# Tuning a minibinder against a glycosyl transferase

The target is a glycosyl transferase from the Klebsiella/Raoultella group.

Target sequence: MKIYIKKIIKTSRIDIFKKGGIYTFLNPVSYLQLRKTNLLDGFTGVFCDGGVLVKFINFFYREKLERFSFDMTSLAPMVFQYAVKNHKSIYIIGSDELSVDKAKKVIEGSYPGIFIIGHRHGYFKNEEELISVANGIMKQNVDIVIAGMGCGLQEKFLLELKSQGFGKLAFTCGGFFHQLSMSGNAYYPTWINRFNLRFVYRMVKEKHTRLRYIRAGILFPILFIYDLISG

Starting binder sequence: MLRKVTLDTLREFFEEEGMSDMLEAMLEVLSSPSEILDAIKAIADGDDYDLLYDFLIDPDGPFAEELTPAEREYRRSPFYRSIKRRR

The two are predicted to dock like this:
């Protein structure tokens, strides 16, 4: 795991638009899922996502990293603005069909002149389909690929693109397309928005989040310290 | 460049970040019955990836409420589960 932390530190100094390559994000939950894998070895860079993980890295590695996420508060606007200004094509893949279709429309509405050349849901029946879908993207000569399929699968997909010769720019984005699909009215009925019930709806949905994150939060710091000690 | 891990450095970090309760909870877990410690060690050594899957990433687990029904069903698929078992 220390190798991935060092990759995060190096990534903070990369001009991603000049260097290109494939990029993913690490937070406390994906740290736990990926810490024993070699999945990130083939990535050009890894960003630190999540304020908790950033604090641990900065203290124990004596760094001054910033948090970066593929969302509308961090990297996504920079990538979309770059694509508009430089006339770059984008392929988005992930989530279910309805969510990614809505996310495409939200992005197009927010960034006039953006070129989303294609979109697809992120479900694969088998390895052969994953390889075939990656090949289809390669044939379109896409400039930017954004993959939101959940931890592990999205990284595997970008590694497959790279193995087929993808040399431009790609990011994983986790649940970004689903989150964008909810920013339209598809997830929040109009009467909820009118009565400002979106806040209440989110609170009800997240009322047990504290217990779930406490459990994950306890395992993360234990294993982060274990990884520091065990070398 | 790594900070040395000691009780003093742990207290410094967790107090500075306002997470002293988290440090206390960590120390309490590490004093728990052997079944809990054995499960944590198995996860830490990578010997029980299925336990981690069942706890953190299971579509029926504590994080499942953030998934669409289609995404929950996909996470049960043999292909998706085989990806999580491969490193």
């Amino acid at each position: 795991m220390k190798i991935y932390i060092k990759k995060i530190i190096k990534t903070s100094r990369i001009d991603i638009f000049k260097k290109g390559g494939i990029y993913t994000f690490l937070n406390p939950v994906s740290y736990l899922q990926l810490r024993k894998t070699n999945l990130l070895d083939g990535f050009t860079g890894v960003f630190c996502d999540g304020g908790v993980l950033v604090k641990f890295i900065n203290f124990f590695y004596r760094e001054k990293l910033e948090r970066f996420s593929f969302d509308m508060t961090s990297l996504a606007p920079m990538v979309f603005q770059y694509a508009v200004k430089n006339h770059k094509s984008i392929y988005i893949i992930g989530s279910d069909e309805l969510s990614v279709d809505k996310a495409k429309k939200v992005i197009e509405g927010s960034y006039p002149g953006i070129f989303i050349i294609g979109h697809r849901h992120g479900y694969f029946k088998n390895e052969e389909e994953l390889i075939s879908v990656a090949n289809g993207i390669m044939k379109q000569n896409v400039d930017i690929v954004i993959a939101g399929m959940g931890c592990g699968l999205q990284e595997k997909f970008l590694l497959e693109l790279k193995s087929q010769g993808f040399g431009k720019l790609a990011f994983t984005c986790g649940g970004f397309f689903h989150q964008l699909s909810m920013s339209g009215n598809a997830y929040y009925p109009t009467w909820i928005n009118r009565f400002n019930l979106r806040f209440v709806y989110r609170m009800v949905k997240e009322k047990h989040t504290r217990l779930r994150y406490i459990r994950a939060g306890i395992l993360f710091p234990i294993l982060f310290i274990y990884d520091l000690i065990s070398g | 460049m790594l900070r040395k891990v000691t009780l003093d450095t742990l207290r410094e970090f967790f107090e500075e970040e306002g997470m002293s309760d988290m440090l206390e909870a960590m120390l309490e877990v590490l004093s728990s019955p052997s079944e809990i410690l054995d499960a944590i060690k198995a996860i830490a050594d990578g010997d029980d990836y299925d336990l981690l899957y069942d706890f953190l990433i299971d579509p029926d687990g504590p994080f499942a409420e953030e998934l669409t029904p289609a995404e929950r069903e996909y996470r049960r698929s043999p292909f998706y589960r085989s990806i999580k078992r491969r490193r």

All structures and binding outcomes here are computed predictions, and experiments might tell a different story.

## 1. Arg75Ser

The binder mutation Arg75Ser, in helix 5, brings a large predicted loss against the starting design. The variant cannot be placed reliably on the target. Arg75 has no lasting target contact, so the contacts do not explain this result.

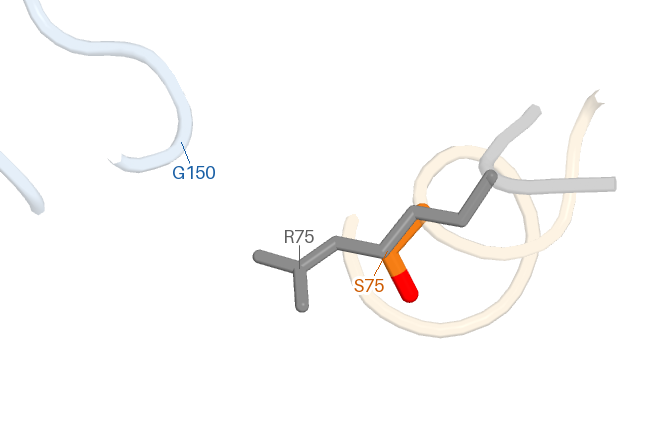
Arg75Ser, with the old side chain in gray, the new one in orange and target Gly150 in blue. Only one of the repeated predictions is pictured each time, with dashes for its possible hydrogen bonds; the text counts only contacts that most of the models share.

## 2. Leu2Tyr and Leu52Asp

Pairing Leu2Tyr in the N-terminal loop with Leu52Asp in helix 4 gives a predicted loss. Tyr2 keeps leucine's packing against target Lys2 and Tyr61, adds a hydrogen bond to that lysine and reaches target Leu228. Position 52 trades target Leu32 for Gln33. Replacing a hydrophobic contact with a charged group may cost more than the tyrosine adds.

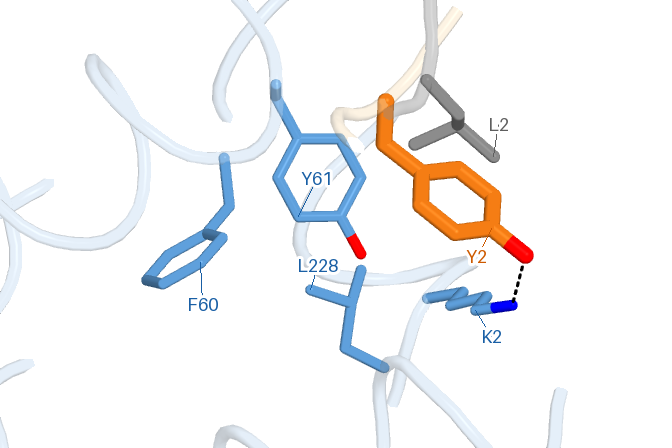
Leu2Tyr beside target Lys2, Phe60, Tyr61 and Leu228.

## 3. Glu16Arg and Ile40Val

Glu16Arg in helix 1 and Ile40Val in helix 3 yield a predicted gain, making this variant the incumbent. Both old side chains only graze the target. Now Arg16 lies against target Phe59, and Val40 against target Ile214 and Leu219. Arginine often pairs well with aromatic rings and valine suits aliphatic neighbors, so either could be responsible.

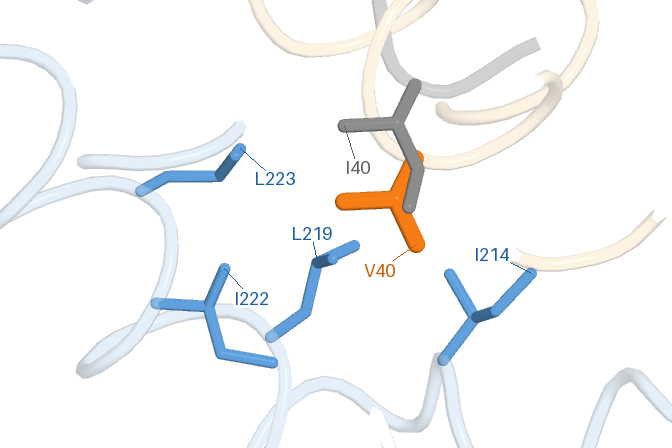
Ile40Val with target Ile214, Leu219, Ile222 and Leu223.

## 4. Ile57Leu, Ala70Ser and Glu71Asn

This variant combines Ile57Leu in helix 4 with Ala70Ser and Glu71Asn in helix 5, for a large predicted loss. In the incumbent, Ile57 brushes target Gln33, while Ala70 packs against target Tyr123 and the backbone of Glu71 hydrogen-bonds to it. No dependable pose emerges afterward, perhaps because the fit around that tyrosine is disturbed.

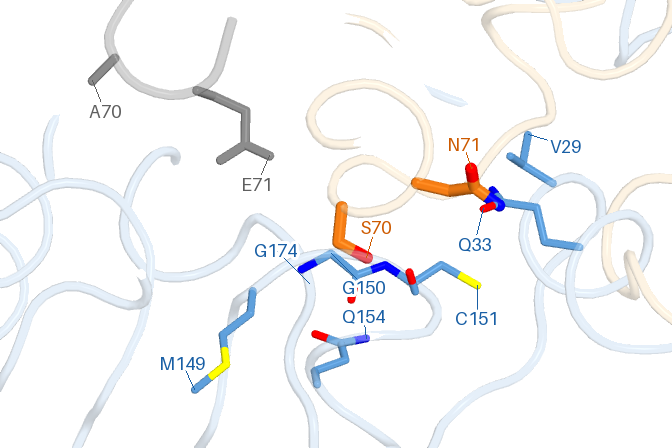
Glu71Asn and Ala70Ser, overlaid on the incumbent's pose, with target residues including Val29, Gln33 and Cys151.

## 5. Leu2Gln and Arg16Asn

With Leu2Gln in the N-terminal loop and Arg16Asn in helix 1, the predicted loss is large. Leu2 rests on target Tyr61 and Leu228, and Arg16 on target Phe59. Polar amides probably cover these nonpolar groups less well, though the variant's placement is too uncertain to tell.

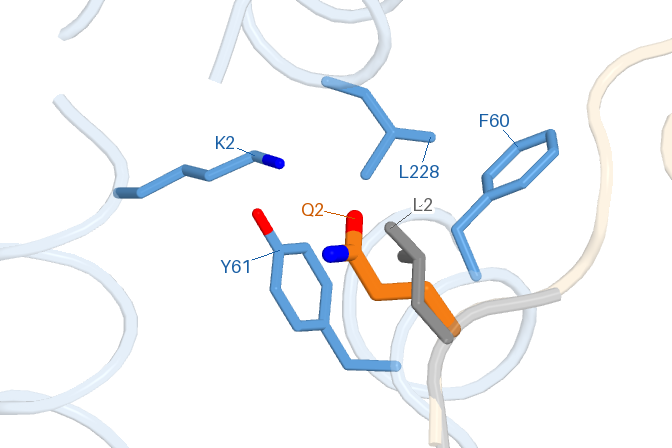
Leu2Gln with target Lys2, Phe60, Tyr61 and Leu228.

## 6. Arg3Met, Glu65Tyr and Glu71Ser

The loop mutations Arg3Met and Glu65Tyr, plus Glu71Ser in helix 5, produce a large predicted loss. In the incumbent, Arg3 hydrogen-bonds to the backbone of target Phe59, Glu65 forms a salt bridge with target Arg198, and the Glu71 backbone bonds to target Tyr123. Methionine and tyrosine cannot reproduce the first two interactions, which may be why no clear binding mode remains.

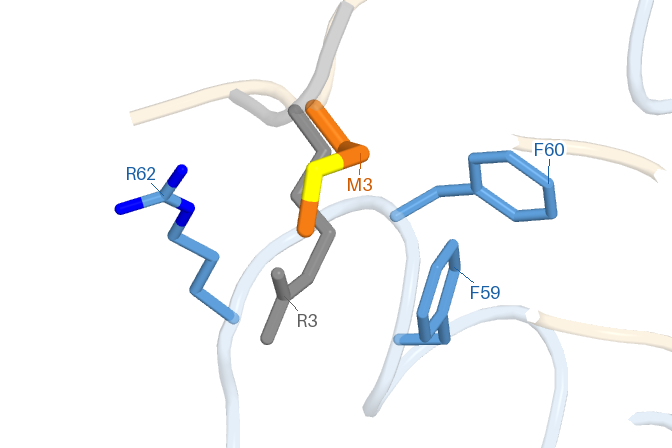
Arg3Met alongside target Phe59, Phe60 and Arg62.

## 7. Val5Arg and Arg87Lys

Val5Arg and Arg87Lys, in loops at opposite ends of the binder, lead to a large predicted loss. Val5 sits among target Phe60, Leu228 and Ile229, whereas Arg87 only skims target Thr37 and Asn38. The variant has no trustworthy pose, and putting a charge into the hydrophobic cluster seems the likelier cause.

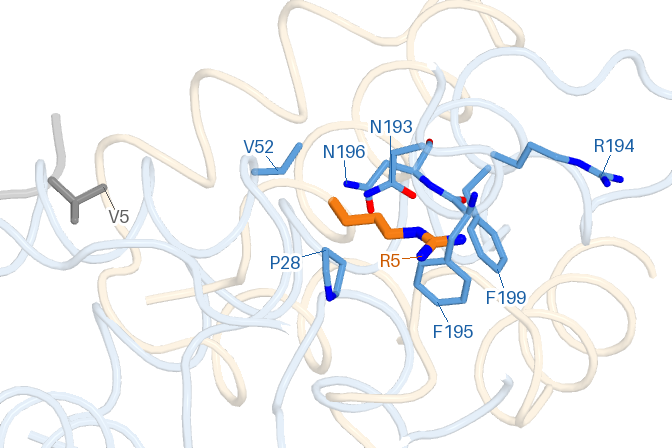
Val5Arg, overlaid on the incumbent's pose, with target residues including Arg194, Phe195 and Phe199.

## 8. Lys84Phe

On its own, Lys84Phe in helix 6 delivers a predicted gain and is carried forward. Lysine hydrogen-bonds to the backbone of target Cys151, while phenylalanine packs across target Gln33, Cys151 and Gly152. Glycine leaves the backbone accessible, which plausibly suits a flat ring. Binder Tyr80 takes over the hydrogen bond and binder Ile83 also reaches the glycine, although some contacts farther away disappear.

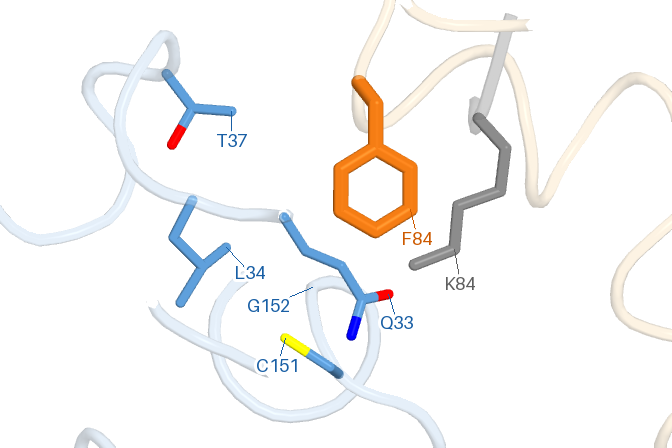
Lys84Phe, with the old binder overlaid on the new pose, near target Gln33, Thr37, Cys151 and Gly152.

## 9. Glu17Val, Asp58Glu and Glu66Phe

Glu17Val in helix 1 joins the loop mutations Asp58Glu and Glu66Phe, and the result is a large predicted loss. Val17 still touches target Lys55 but cannot keep glutamate's salt bridge. Glu58 drops aspartate's bridge to target Arg212. Position 66, previously without a stable partner, makes only glancing contact with target Arg194. The lost charge pairs are a plausible explanation.

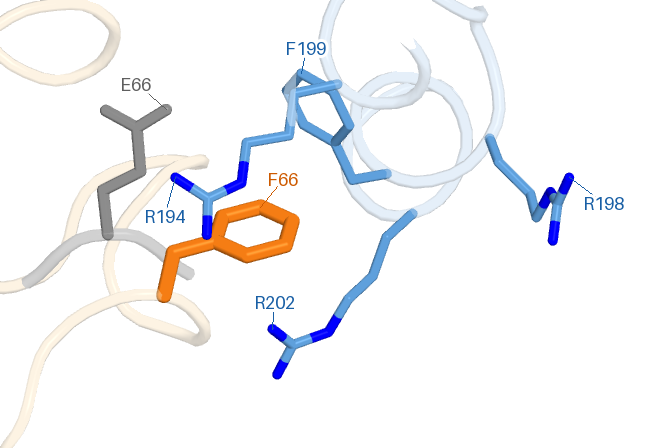
Glu66Phe with target Arg194, Arg198, Phe199 and Arg202.

## 10. Arg3Ile, Ile83Met and Phe84His

Arg3Ile in the N-terminal loop, with Ile83Met and Phe84His in helix 6, causes a large predicted loss. Ile3 preserves arginine's packing and backbone pairing, but not its side-chain bond to target Phe59. Met83 lets go of target Gly152, and His84 scarcely reaches target Gln33 and Cys151. The binder shifts and Tyr80 loses its hydrogen bond, suggesting a looser grip at both ends.

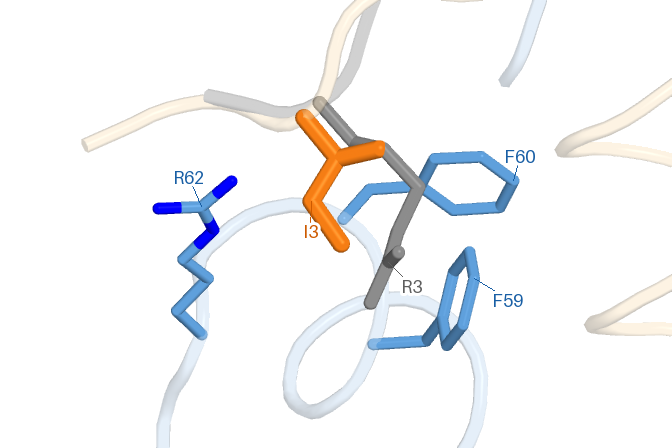
Arg3Ile beside target Phe59, Phe60 and Arg62.

## 11. Met1Gly and Met26Glu

For Met1Gly at the N-terminus and Met26Glu in helix 2, a large loss is predicted. Position 1 hardly engages the target either way. Met26, however, covers target Ile218, Pro221 and Ile222, and Glu26 retains only the first as the pose moves. A carboxylate is probably a poor match for this oily surface.

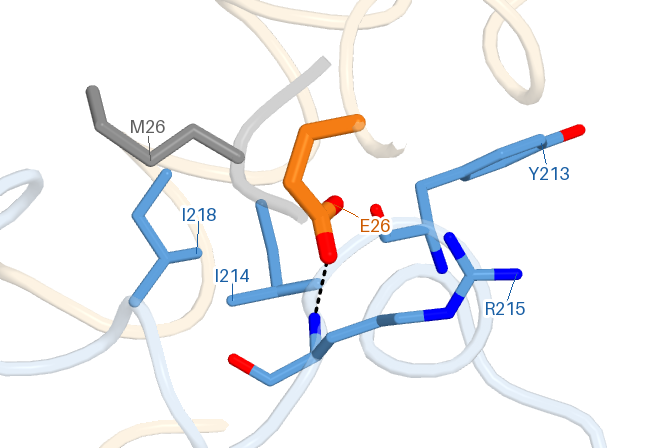
Met26Glu, with the old binder overlaid on the new pose, near target Tyr213, Ile214, Arg215 and Ile218.

## 12. Tyr53Phe, Phe63Tyr and Glu66Phe

Tyr53Phe in helix 4 and the loop mutations Phe63Tyr and Glu66Phe add up to a predicted gain, and all enter the incumbent. Phe53 settles against target Gln33, which tyrosine only brushes. Position 63 stays on target Val29, and the previously unengaged position 66 finds an aromatic partner in target Trp191. That pairing may help, but it is absent from variant 9, so Glu66Phe alone guarantees nothing.

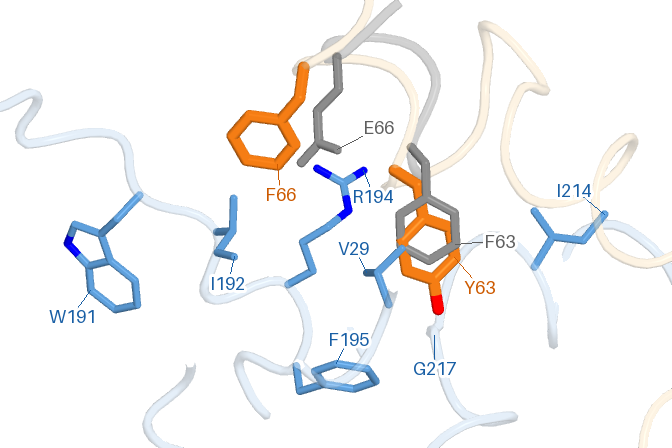
Phe63Tyr and Glu66Phe with target residues including Val29, Trp191, Arg194 and Phe195.

## 13. Glu17Arg and Ala44Leu

Combining Glu17Arg in helix 1 with Ala44Leu in helix 3 incurs a large predicted loss. Arginine would place a like charge beside target Lys55, the salt-bridge partner of Glu17. Ala44 fits against target Tyr226 and bonds through its backbone to target Arg35, so leucine may crowd the site. Without a reliable pose for the variant, both explanations are tentative.

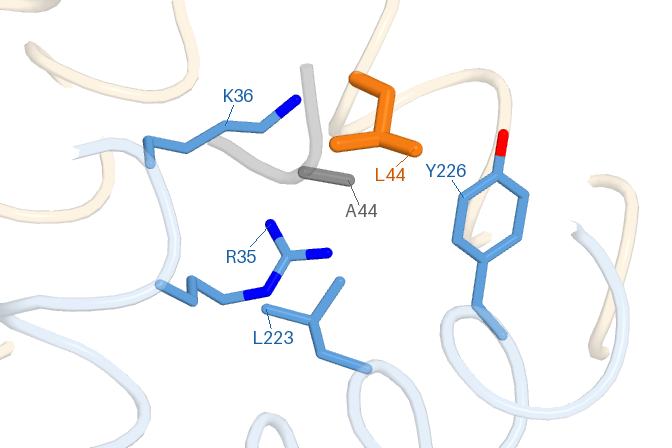
Ala44Leu among target Arg35, Lys36, Leu223 and Tyr226.

## 14. Phe14Leu and Glu65Asn

Phe14Leu in helix 1 and the loop mutation Glu65Asn come out as a large predicted loss. Leu14 maintains contact with target Phe56, but Asn65 gives up glutamate's salt bridge, which in this incumbent is with target Arg194. The binder moves, and its helix 4 loses packing against target Leu32 and Gln33. Either the missing charge or the missing ring could start that shift.

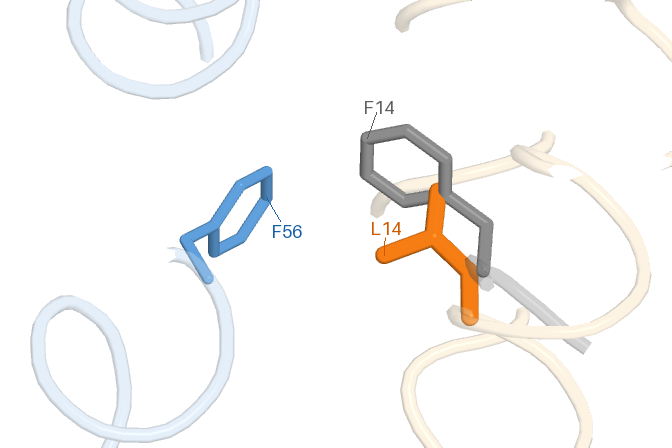
Phe14Leu next to target Phe56.

## 15. Met1Tyr, Phe14Val and Phe79Lys

Met1Tyr at the N-terminus, Phe14Val in helix 1 and Phe79Lys in helix 6 give a large predicted loss. In the incumbent, the Met1 backbone bonds to target Arg62, Phe14 meets target Phe56, and Phe79 lies along target Asn126 and Glu127. Removing both rings may cost important packing, but the variant's position is too uncertain to read new contacts.

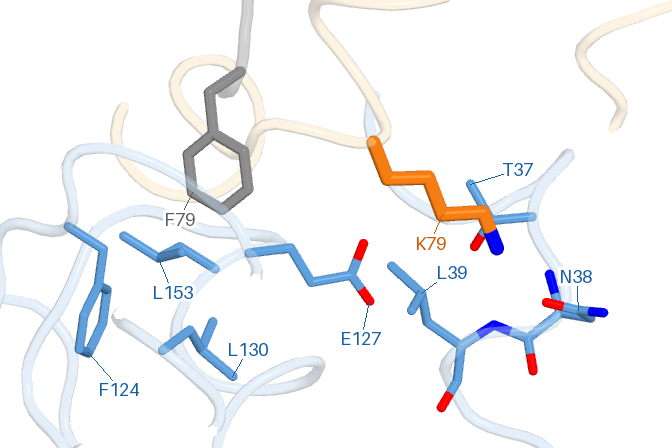
Phe79Lys, overlaid on the incumbent's pose, with target residues including Phe124, Glu127, Leu130 and Leu153.

## The resulting design

Variant 12 is the overall best, a large predicted gain over the start. It carries Glu16Arg, Ile40Val, Tyr53Phe, Phe63Tyr, Glu66Phe and Lys84Phe.

Final binder sequence: MLRKVTLDTLREFFEREGMSDMLEAMLEVLSSPSEILDAVKAIADGDDYDLLFDFLIDPDGPYAEFLTPAEREYRRSPFYRSIFRRR

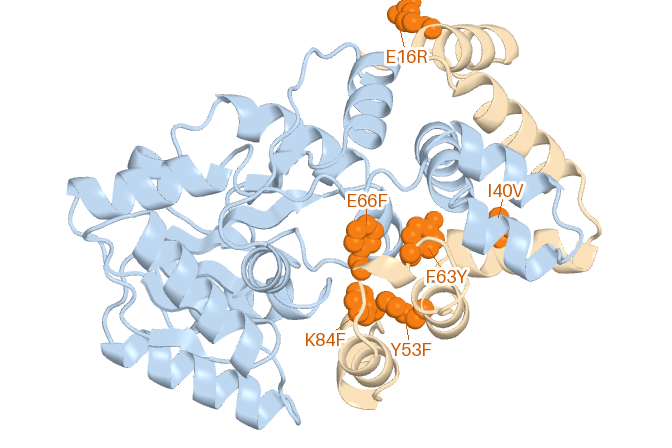
The final complex, with the target in pale blue, the binder in pale orange and side chains that differ from the start as orange spheres.

## What this target wants

The predictions favor broad hydrophobic coverage. Binder Val5, Leu10, Phe13 and Phe14 cover the patch around target Phe56, Phe60 and Leu228, while binder Met26 sits on target Ile218, Pro221 and Ile222. The clearest preference is for phenylalanine over lysine at binder position 84, against target Cys151 and Gly152. Binder Arg16, Val40 and the rings at 53, 63 and 66 are supported only in combination.

The predictions also favor keeping specific polar links: glutamates at binder positions 17 and 65 facing target Lys55 and Arg194, and binder Arg3 bonded to the target backbone. Binder Arg75 is worth retaining too, despite having no steady target partner.

They argue against charges at binder positions 5, 26 and 52, extra bulk at 44, and removing the rings at 14 and 79, although each of these warnings comes from variants with several mutations.